Interviewer: The target is the Obg domain of the GTPase Obg from Mycolicibacterium paratuberculosis: PRFVDRVVIHARAGSGGNGCASVHREKFKPLGGPDGGNGGRGGSIVFVVDPQVHTLLDFHFHPHISAPSGKQGMGNNRDGAAGADLEVKVPDGTVVLDENGRLLADLVGAGTRFEAAAGGRGGLGNAALASRARKAPGFALLGEPGETRELTLELKTV

The starting design is a 65-residue minibinder: VKELEKRLLKLLEEYERKTGIKRYEIEIPKYEATAEEFREDMKMIKEALEKGKRVKINMKLKEEE

Backbone model:
Amino acid sequence: PRFVDRVVIHARAGSGGNGCASVHREKFKPLGGPDGGNGGRGGSIVFVVDPQVHTLLDFHFHPHISAPSGKQGMGNNRDGAAGADLEVKVPDGTVVLDENGRLLADLVGAGTRFEAAAGGRGGLGNAALASRARKAPGFALLGEPGETRELTLELKTV
Amino acid sequence: VKELEKRLLKLLEEYERKTGIKRYEIEIPKYEATAEEFREDMKMIKEALEKGKRVKINMKLKEEE
């Protein structure tokens, strides 16, 4: 008889870090310039086919997966660190469906990759927003949230 | 409370009302802006909001004494 292993998982990509709004003041330059750095991007969740992985069992016990967020920007033109991508190994032949049952991917072949949830963009700091018209903006952009996905993984077993 | 600061708050509240999503955070101000700087920042903030961005605001209008 033919069986289908099926599991619903919840993937949360990391959010982008916020941008920083700061002004660097130097000795002998009382006006100073903007020095707020950007936030780092959030980590993505990426499925990777690994031929040594044969079941979805680990997902049944651990259905919530998340990638780290990016760090916020800092003064002195320091950008926040990006969040690391989370690589999640899946069996060869894993099918990925969205919450409506729509096919998103059919993952075949060792090393095949699929971005299941995209990390959020880091926010711009005031140094990146500065222009000739506004040299030191008093605001920054927030980081964007990472994708949150409800996914169904299916694997046919013979 | 200064008129320009009221205009910024009105802009932010308008976007929250239209979208149902709060697209801003206001921190304790670290920077005082002249009226001209504040107006330019408001213009830039409006443009960011129109693009669906979220903003963190760290300025207030410079007080005259």
């Amino acid at each position: 008889p033919r069986f289908v292993d099926r599991v619903v998982i919840h993937a949360r990509a990391g959010s982008g870090g916020n941008g920083c709004a700061s002004v660097h003041r130097e000795k002998f330059k009382p006006l100073g310039g903007p020095d707020g750095g950007n936030g780092g991007r959030g980590g993505s969740i990426v499925f990777v086919v690994d031929p040594q992985v044969h079941t979805l069992l680990d997902f049944h016990f651990h259905p919530h997966i998340s990638a780290p967020s990016g760090k916020q920007g800092m003064g002195n033109n320091r950008d926040g660190a990006a969040g690391a991508d989370l690589e999640v190994k899946v069996p060869d032949g894993t099918v990925v469906l969205d919450e409506n049952g729509r096919l998103l991917a059919d993952l075949v072949g060792a090393g095949t990759r699929f971005e299941a949830a995209a990390g959020g963009r880091g926010g711009l700091g005031n140094a990146a927003l500065a222009s000739r018209a506004r040299k030191a903006p008093g605001f920054a952009l927030l980081g964007e949230p990472g994708e949150t996905r409800e996914l169904t993984l299916e694997l046919k077993t013979v | 409370v200064k008129e320009l600061e009221k205009r910024l708050l009105k802009l932010l509240e308008e976007y929250e009302r239209k979208t149902g999503i709060k697209r801003y955070e206001i921190e304790i101000p670290k920077y005082e802006a002249t009226a001209e700087e504040f107006r330019e920042d408001m213009k830039m903030i409006k443009e960011a909001l129109e693009k669906g961005k979220r903003v963190k605001i760290n300025m207030k209008l410079k007080e005259e004494e």

Where do they meet?

Designer: Mainly along the target's stretch from Arg134 to Gly143. The binder's second helix faces Arg134 and Phe139, while binder residues 54 to 58 form backbone hydrogen bonds with Leu142, Ala140 and Gly138. All structures and binding effects here are predicted, not measured.

Interviewer: Is the R54V variant a predicted improvement over the starting design?

Designer: No, it's a step backward. The binder's loop residue Arg54 lies against target Leu142, pairs with its backbone and hydrogen-bonds to the Gly143 backbone. With valine, no reliable pose emerges, so the cause is uncertain.

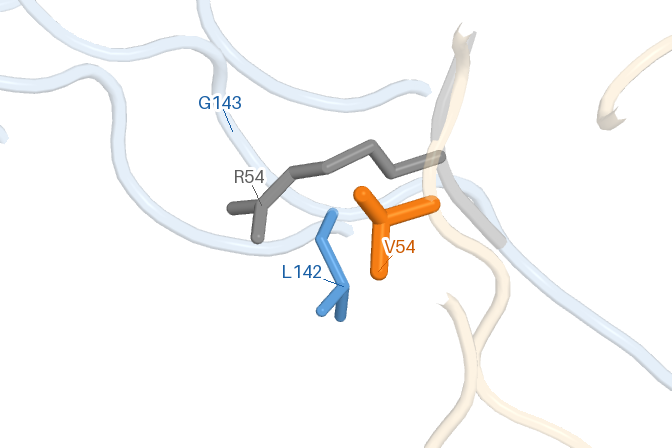
R54V beside target Leu142 and Gly143, with the old side chain gray, the new one orange and target residues blue. Dashes in these pictures mark polar contacts in a single prediction; the discussion ignores those that don't recur across predictions.

Interviewer: Do Y31E and N58D bring about stronger predicted binding?

Designer: No, binding weakens. On the binder's second strand, Glu31 keeps tyrosine's contact with target Val23 and adds a salt bridge to Arg25. In a binder loop, Asp58 keeps the backbone bond to target Gly138. Losing the ring may outweigh the salt bridge, but either mutation could be responsible.

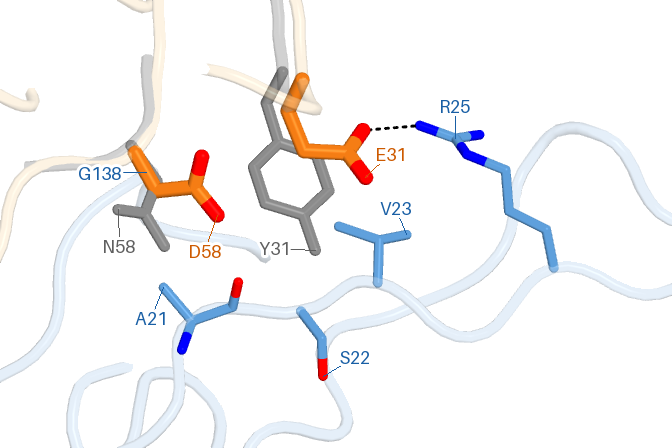
Y31E and N58D near target Ala21, Val23, Arg25 and Gly138.

Interviewer: True or false: K53E, R54E and I57L together change modelled binding very little.

Designer: False; it deteriorates sharply, and no dependable pose remains. Binder Lys53 sat near target Arg121, while Ile57, on the third strand, only grazed Gly138 and Phe139. Two new loop acids might repel target Glu144, but that is conjecture.

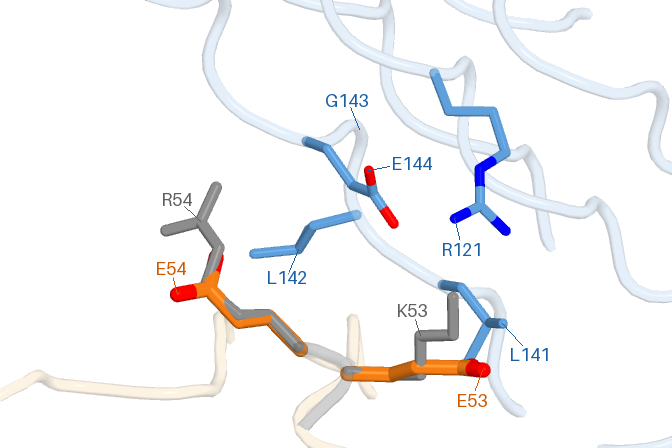
R54E and K53E near target Arg121, Leu142 and Glu144.

Interviewer: Is it true that D41A would leave predicted binding unaffected?

Designer: No, it would drop. Asp41, on the binder's second helix, forms a salt bridge with target Arg134 and a hydrogen bond to the Gly138 backbone. Alanine keeps only a contact with Phe139, and binder Glu37 and Met44 also lose Arg134. The aspartate probably organizes this patch.

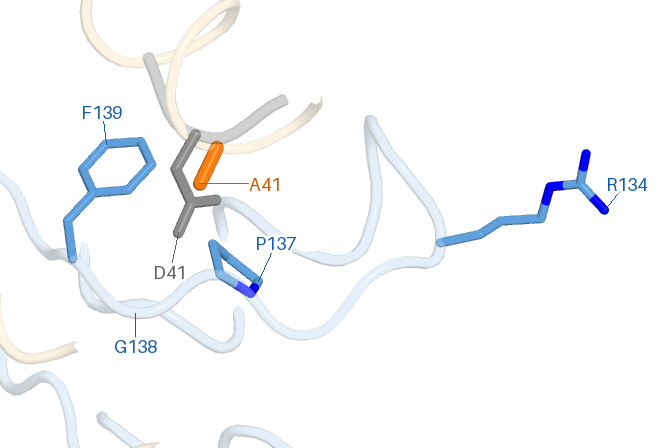
D41A near target Arg134, Gly138 and Phe139.

Interviewer: Is Y31F a predicted improvement?

Designer: Yes, and it becomes the running best. Where tyrosine rested on target Val23, phenylalanine also reaches Ala21, Ser22 and Gly138. Without the hydroxyl, the ring seems to settle more snugly between these target loops.

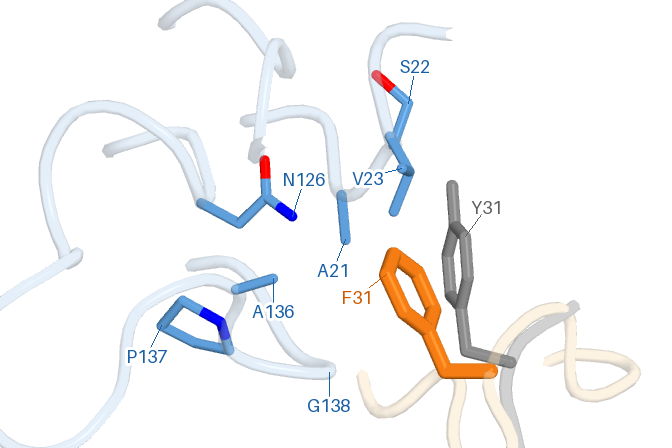
Y31F among target Ala21, Ser22, Val23 and Gly138.

Interviewer: Do E40T and D41Q strengthen modelled binding?

Designer: No, it weakens greatly. Binder Gln41 still bonds to target Gly138 but loses the Arg134 salt bridge and the Phe139 contact. Next door, Thr40 scarcely reaches Arg134, which glutamate lay against, and binder Met44 leaves target Leu129. Removing both charges plausibly hurts, though their shares are unknown.

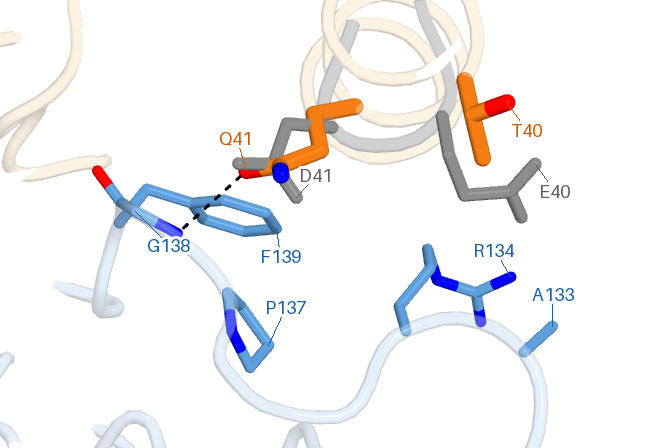
D41Q and E40T near target Arg134, Gly138 and Phe139.

Interviewer: True or false: R54I barely changes predicted binding.

Designer: False; it deteriorates. Isoleucine keeps both interactions with target Leu142 but loses the Gly143 hydrogen bond. Like valine, it branches close to the backbone, which may suit this loop poorly.

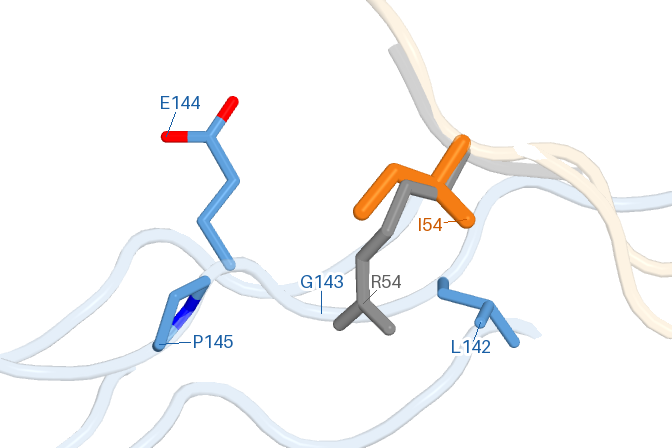
R54I beside target Leu142 and Gly143.

Interviewer: Would E37Q with E40A leave computed binding unaffected?

Designer: Yes, essentially. On the binder's helix, Gln37 still touches target Arg134 without a salt bridge, and Ala40 just brushes it. These two acids therefore look less important than Asp41.

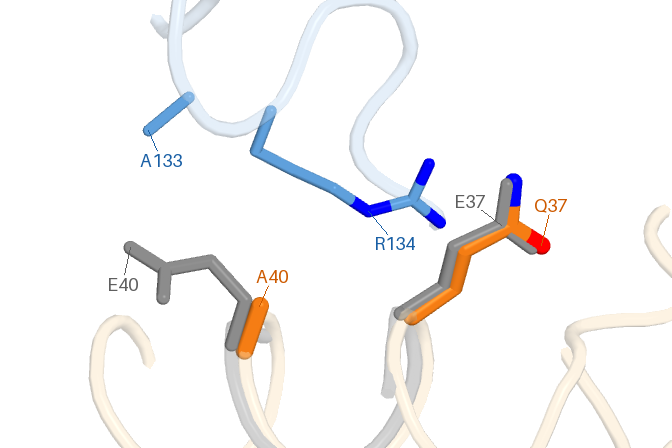
E37Q and E40A near target Ala133 and Arg134.

Interviewer: Is the variant with F31A and E40D predicted to improve on the running best?

Designer: No, it's a step backward. Binder Ala31 loses all the ring's target contacts, and Asp40 hardly reaches target Arg134. Binder Asn58 gains a bond to target Ala21, but Met44 loses Leu129. The missing ring is the likelier cause, though it isn't isolated.

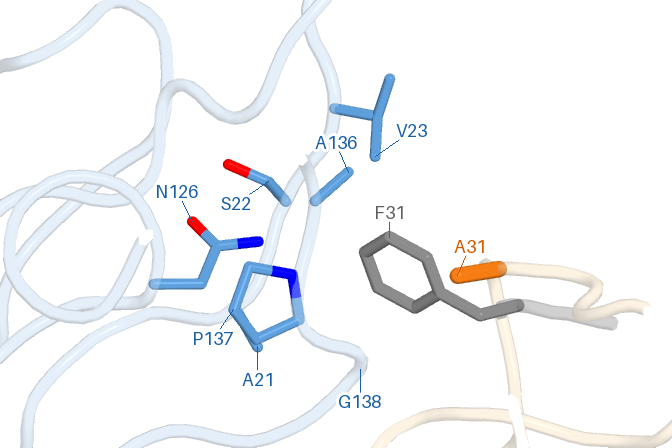
F31A near target Ala21, Ser22, Val23 and Gly138.

Interviewer: Does R54F bring stronger predicted binding?

Designer: No, it matches the running best, so Arg54 stays. Phenylalanine keeps the interactions with target Leu142 and loses the Gly143 bond, so neither that bond nor the charge seems essential. New contacts, binder Asn58 with target Ala21 and binder Met59 with the Gly138 backbone, may compensate.

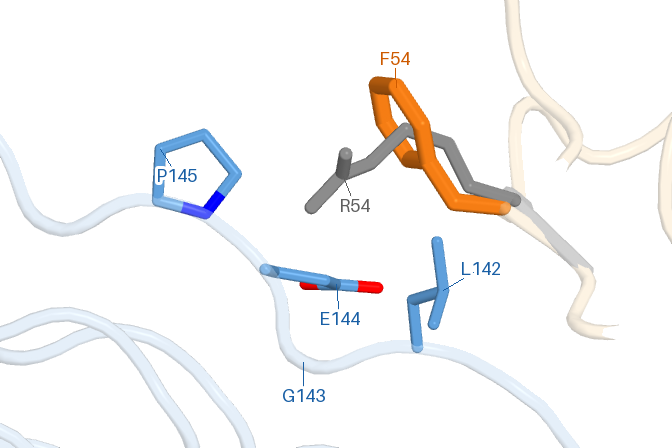
R54F beside target Leu142 and Gly143.

Interviewer: True or false: D41E changes modelled binding very little.

Designer: False; it deteriorates. Glutamate keeps the bonds to target Arg134 and Gly138 and even touches Pro137, while binder Glu40 loses Arg134. The contacts don't clearly explain the decline; perhaps the extra carbon makes the fit awkward.

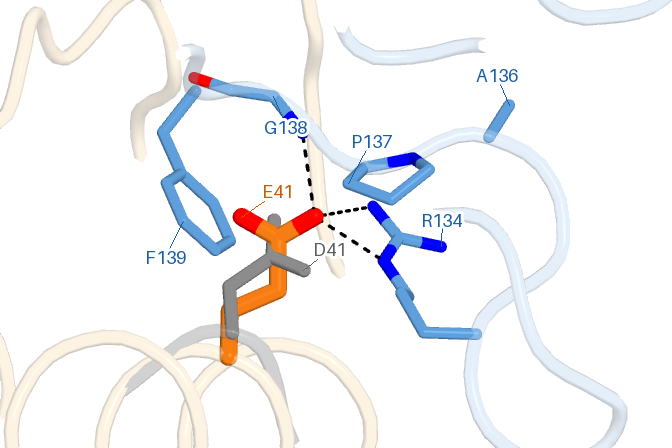
D41E near target Arg134, Pro137, Gly138 and Phe139.

Interviewer: Would K53M with R54F leave predicted binding unaffected?

Designer: No, it would drop. Binder Phe54 holds target Leu142 as it did alone, and position 53 trades a faint contact with target Glu144 for one with Leu141. Since R54F alone was neutral, suspicion falls on K53M, at least in this pairing.

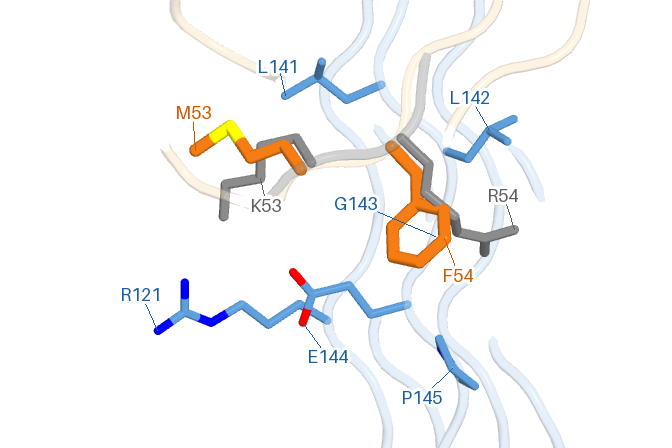
R54F and K53M near target Leu141, Leu142 and Glu144.

Interviewer: Are M44P and R54N together a predicted improvement?

Designer: No, a step backward. Binder Met44 spans target Leu129, Arg134 and Phe139, whereas proline reaches only Phe139 and tends to disrupt helices. Binder Asn54 keeps target Leu142 but loses Gly143. Both could contribute.

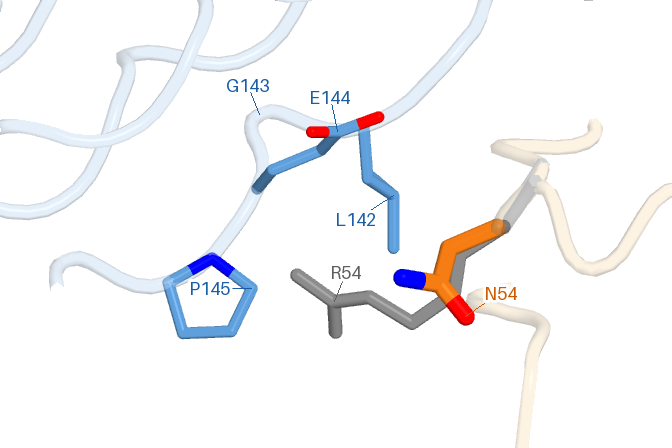
R54N beside target Leu142 and Gly143.

Interviewer: Do A33L and K56R bring stronger computed binding?

Designer: Yes, and both enter the running best. On the binder's third strand, Arg56 keeps lysine's contacts with target Gly19, Ala140 and Leu142, and adds a hydrogen bond to Gln72. Binder Asn58 also meets target Ala21. On the second strand, Leu33 only grazes target Arg134, as alanine did. Arginine's longer reach is a plausible explanation, but the two are not separated.

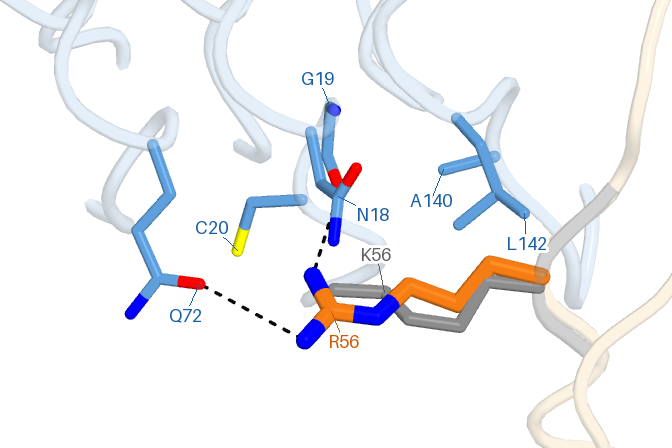
K56R among target Gly19, Gln72, Ala140 and Leu142.

Interviewer: True or false: V55I, N58K and M59S make little difference to predicted binding.

Designer: False; it deteriorates. Binder Ile55, on the third strand, sits more firmly on target Phe139, while Lys58 and Ser59 preserve the contacts around target Gly138. Binder Glu37 loses its salt bridge, but that loss was tolerated earlier, so the contacts offer no clear explanation.

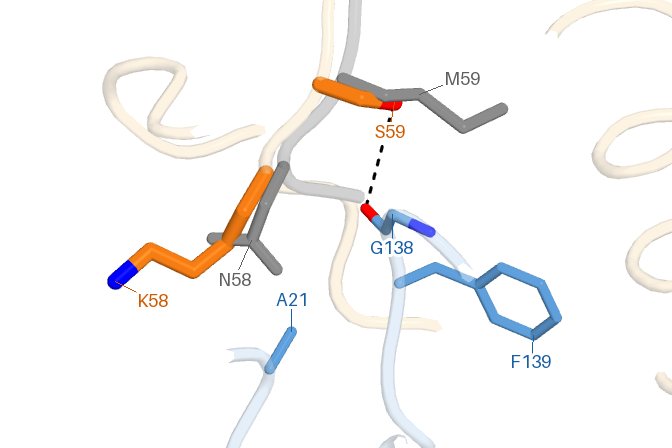
N58K and M59S near target Ala21, Gly138 and Phe139.

Interviewer: Would E32D, E40L and N58V leave modelled binding unaffected?

Designer: No, it would rise, and all three are carried forward. Binder position 32, on the second strand, has no stable target contact either way. Leu40 lies against target Arg134, and Val58 keeps the Ala21 contact and Gly138 backbone bond. The partners are unchanged; nonpolar side chains may simply suit alanine and the arginine's hydrocarbon stem, though no single mutation earns the credit.

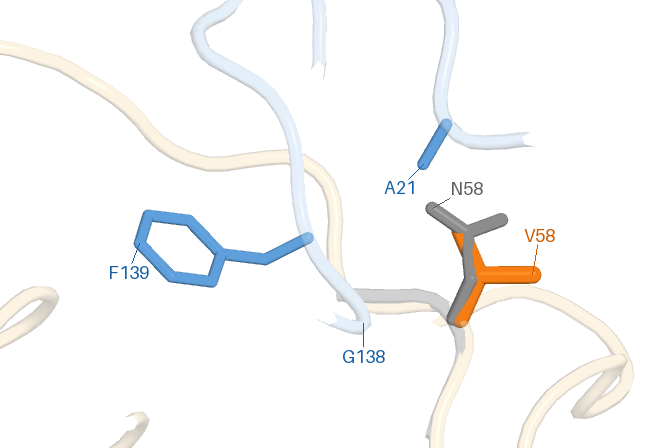
N58V near target Ala21, Gly138 and Phe139.

Interviewer: Is the variant with K18R and I28P a predicted improvement?

Designer: No, it's on par, and isn't kept. Binder position 18 is on the first helix and 28 is in a loop. Neither engages the target steadily before or after, which fits the result.

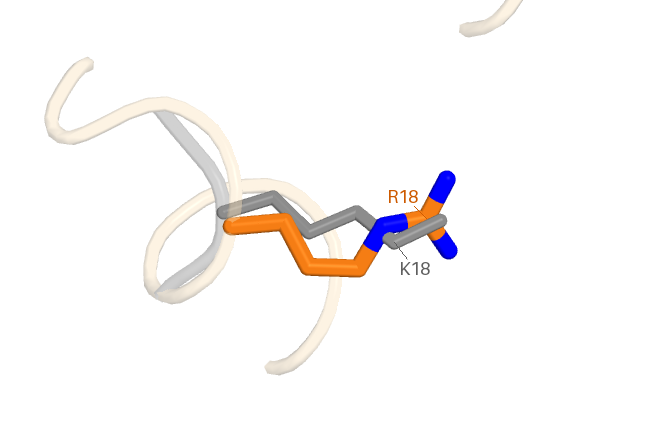
K18R, with no target residue close enough to be drawn.

Interviewer: Do K53E and R56E bring stronger predicted binding?

Designer: No, binding weakens. Binder Glu53 turns a like-charge encounter with target Arg121 into a salt bridge, but sits near the negative Glu144. Binder Glu56 keeps its backbone pairing with target Ala140 yet loses the bonds to Gly19 and Gln72. Those costs probably outweigh the gain.

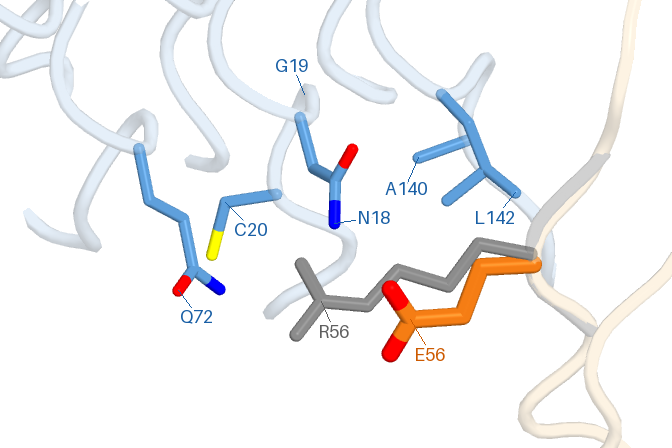
R56E among target Gly19, Gln72, Ala140 and Leu142.

Interviewer: Which design comes out best overall?

Designer: The one carrying Y31F, E32D, A33L, E40L, K56R and N58V. It is predicted to bind far better than the start, with a confidently modelled interface: VKELEKRLLKLLEEYERKTGIKRYEIEIPKFDLTAEEFRLDMKMIKEALEKGKRVRIVMKLKEEE

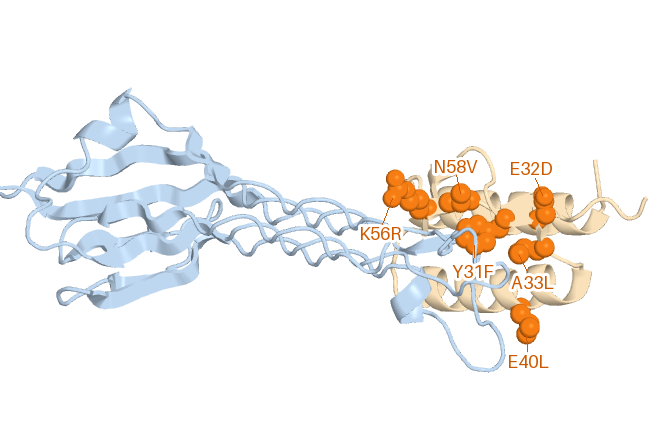
The final complex, with the target pale blue, the binder pale orange and side chains that differ from the start as orange spheres.

Interviewer: So what does this target want from a binder?

Designer: The predictions favor backbone pairing from binder positions 54, 56 and 58 to target Leu142, Ala140 and Gly138. Around that, they favor Phe31 against target residues 21 to 23, Asp41 linking target Arg134 and Gly138, and arginine or phenylalanine at 54. Met44 and Ile45 cover target Phe139 in the final model. Arg56, reaching target Gly19 and Gln72, and nonpolar Leu40 and Val58 also look useful, though their support comes from combined mutations.

The predictions argue against replacing Asp41, even with glutamate, and against valine or isoleucine at 54. Less directly, they discourage losing the ring at 31, proline at 44, replacing Lys53, and acids at 54 or 56. A new salt bridge alone is no assurance of stronger predicted binding.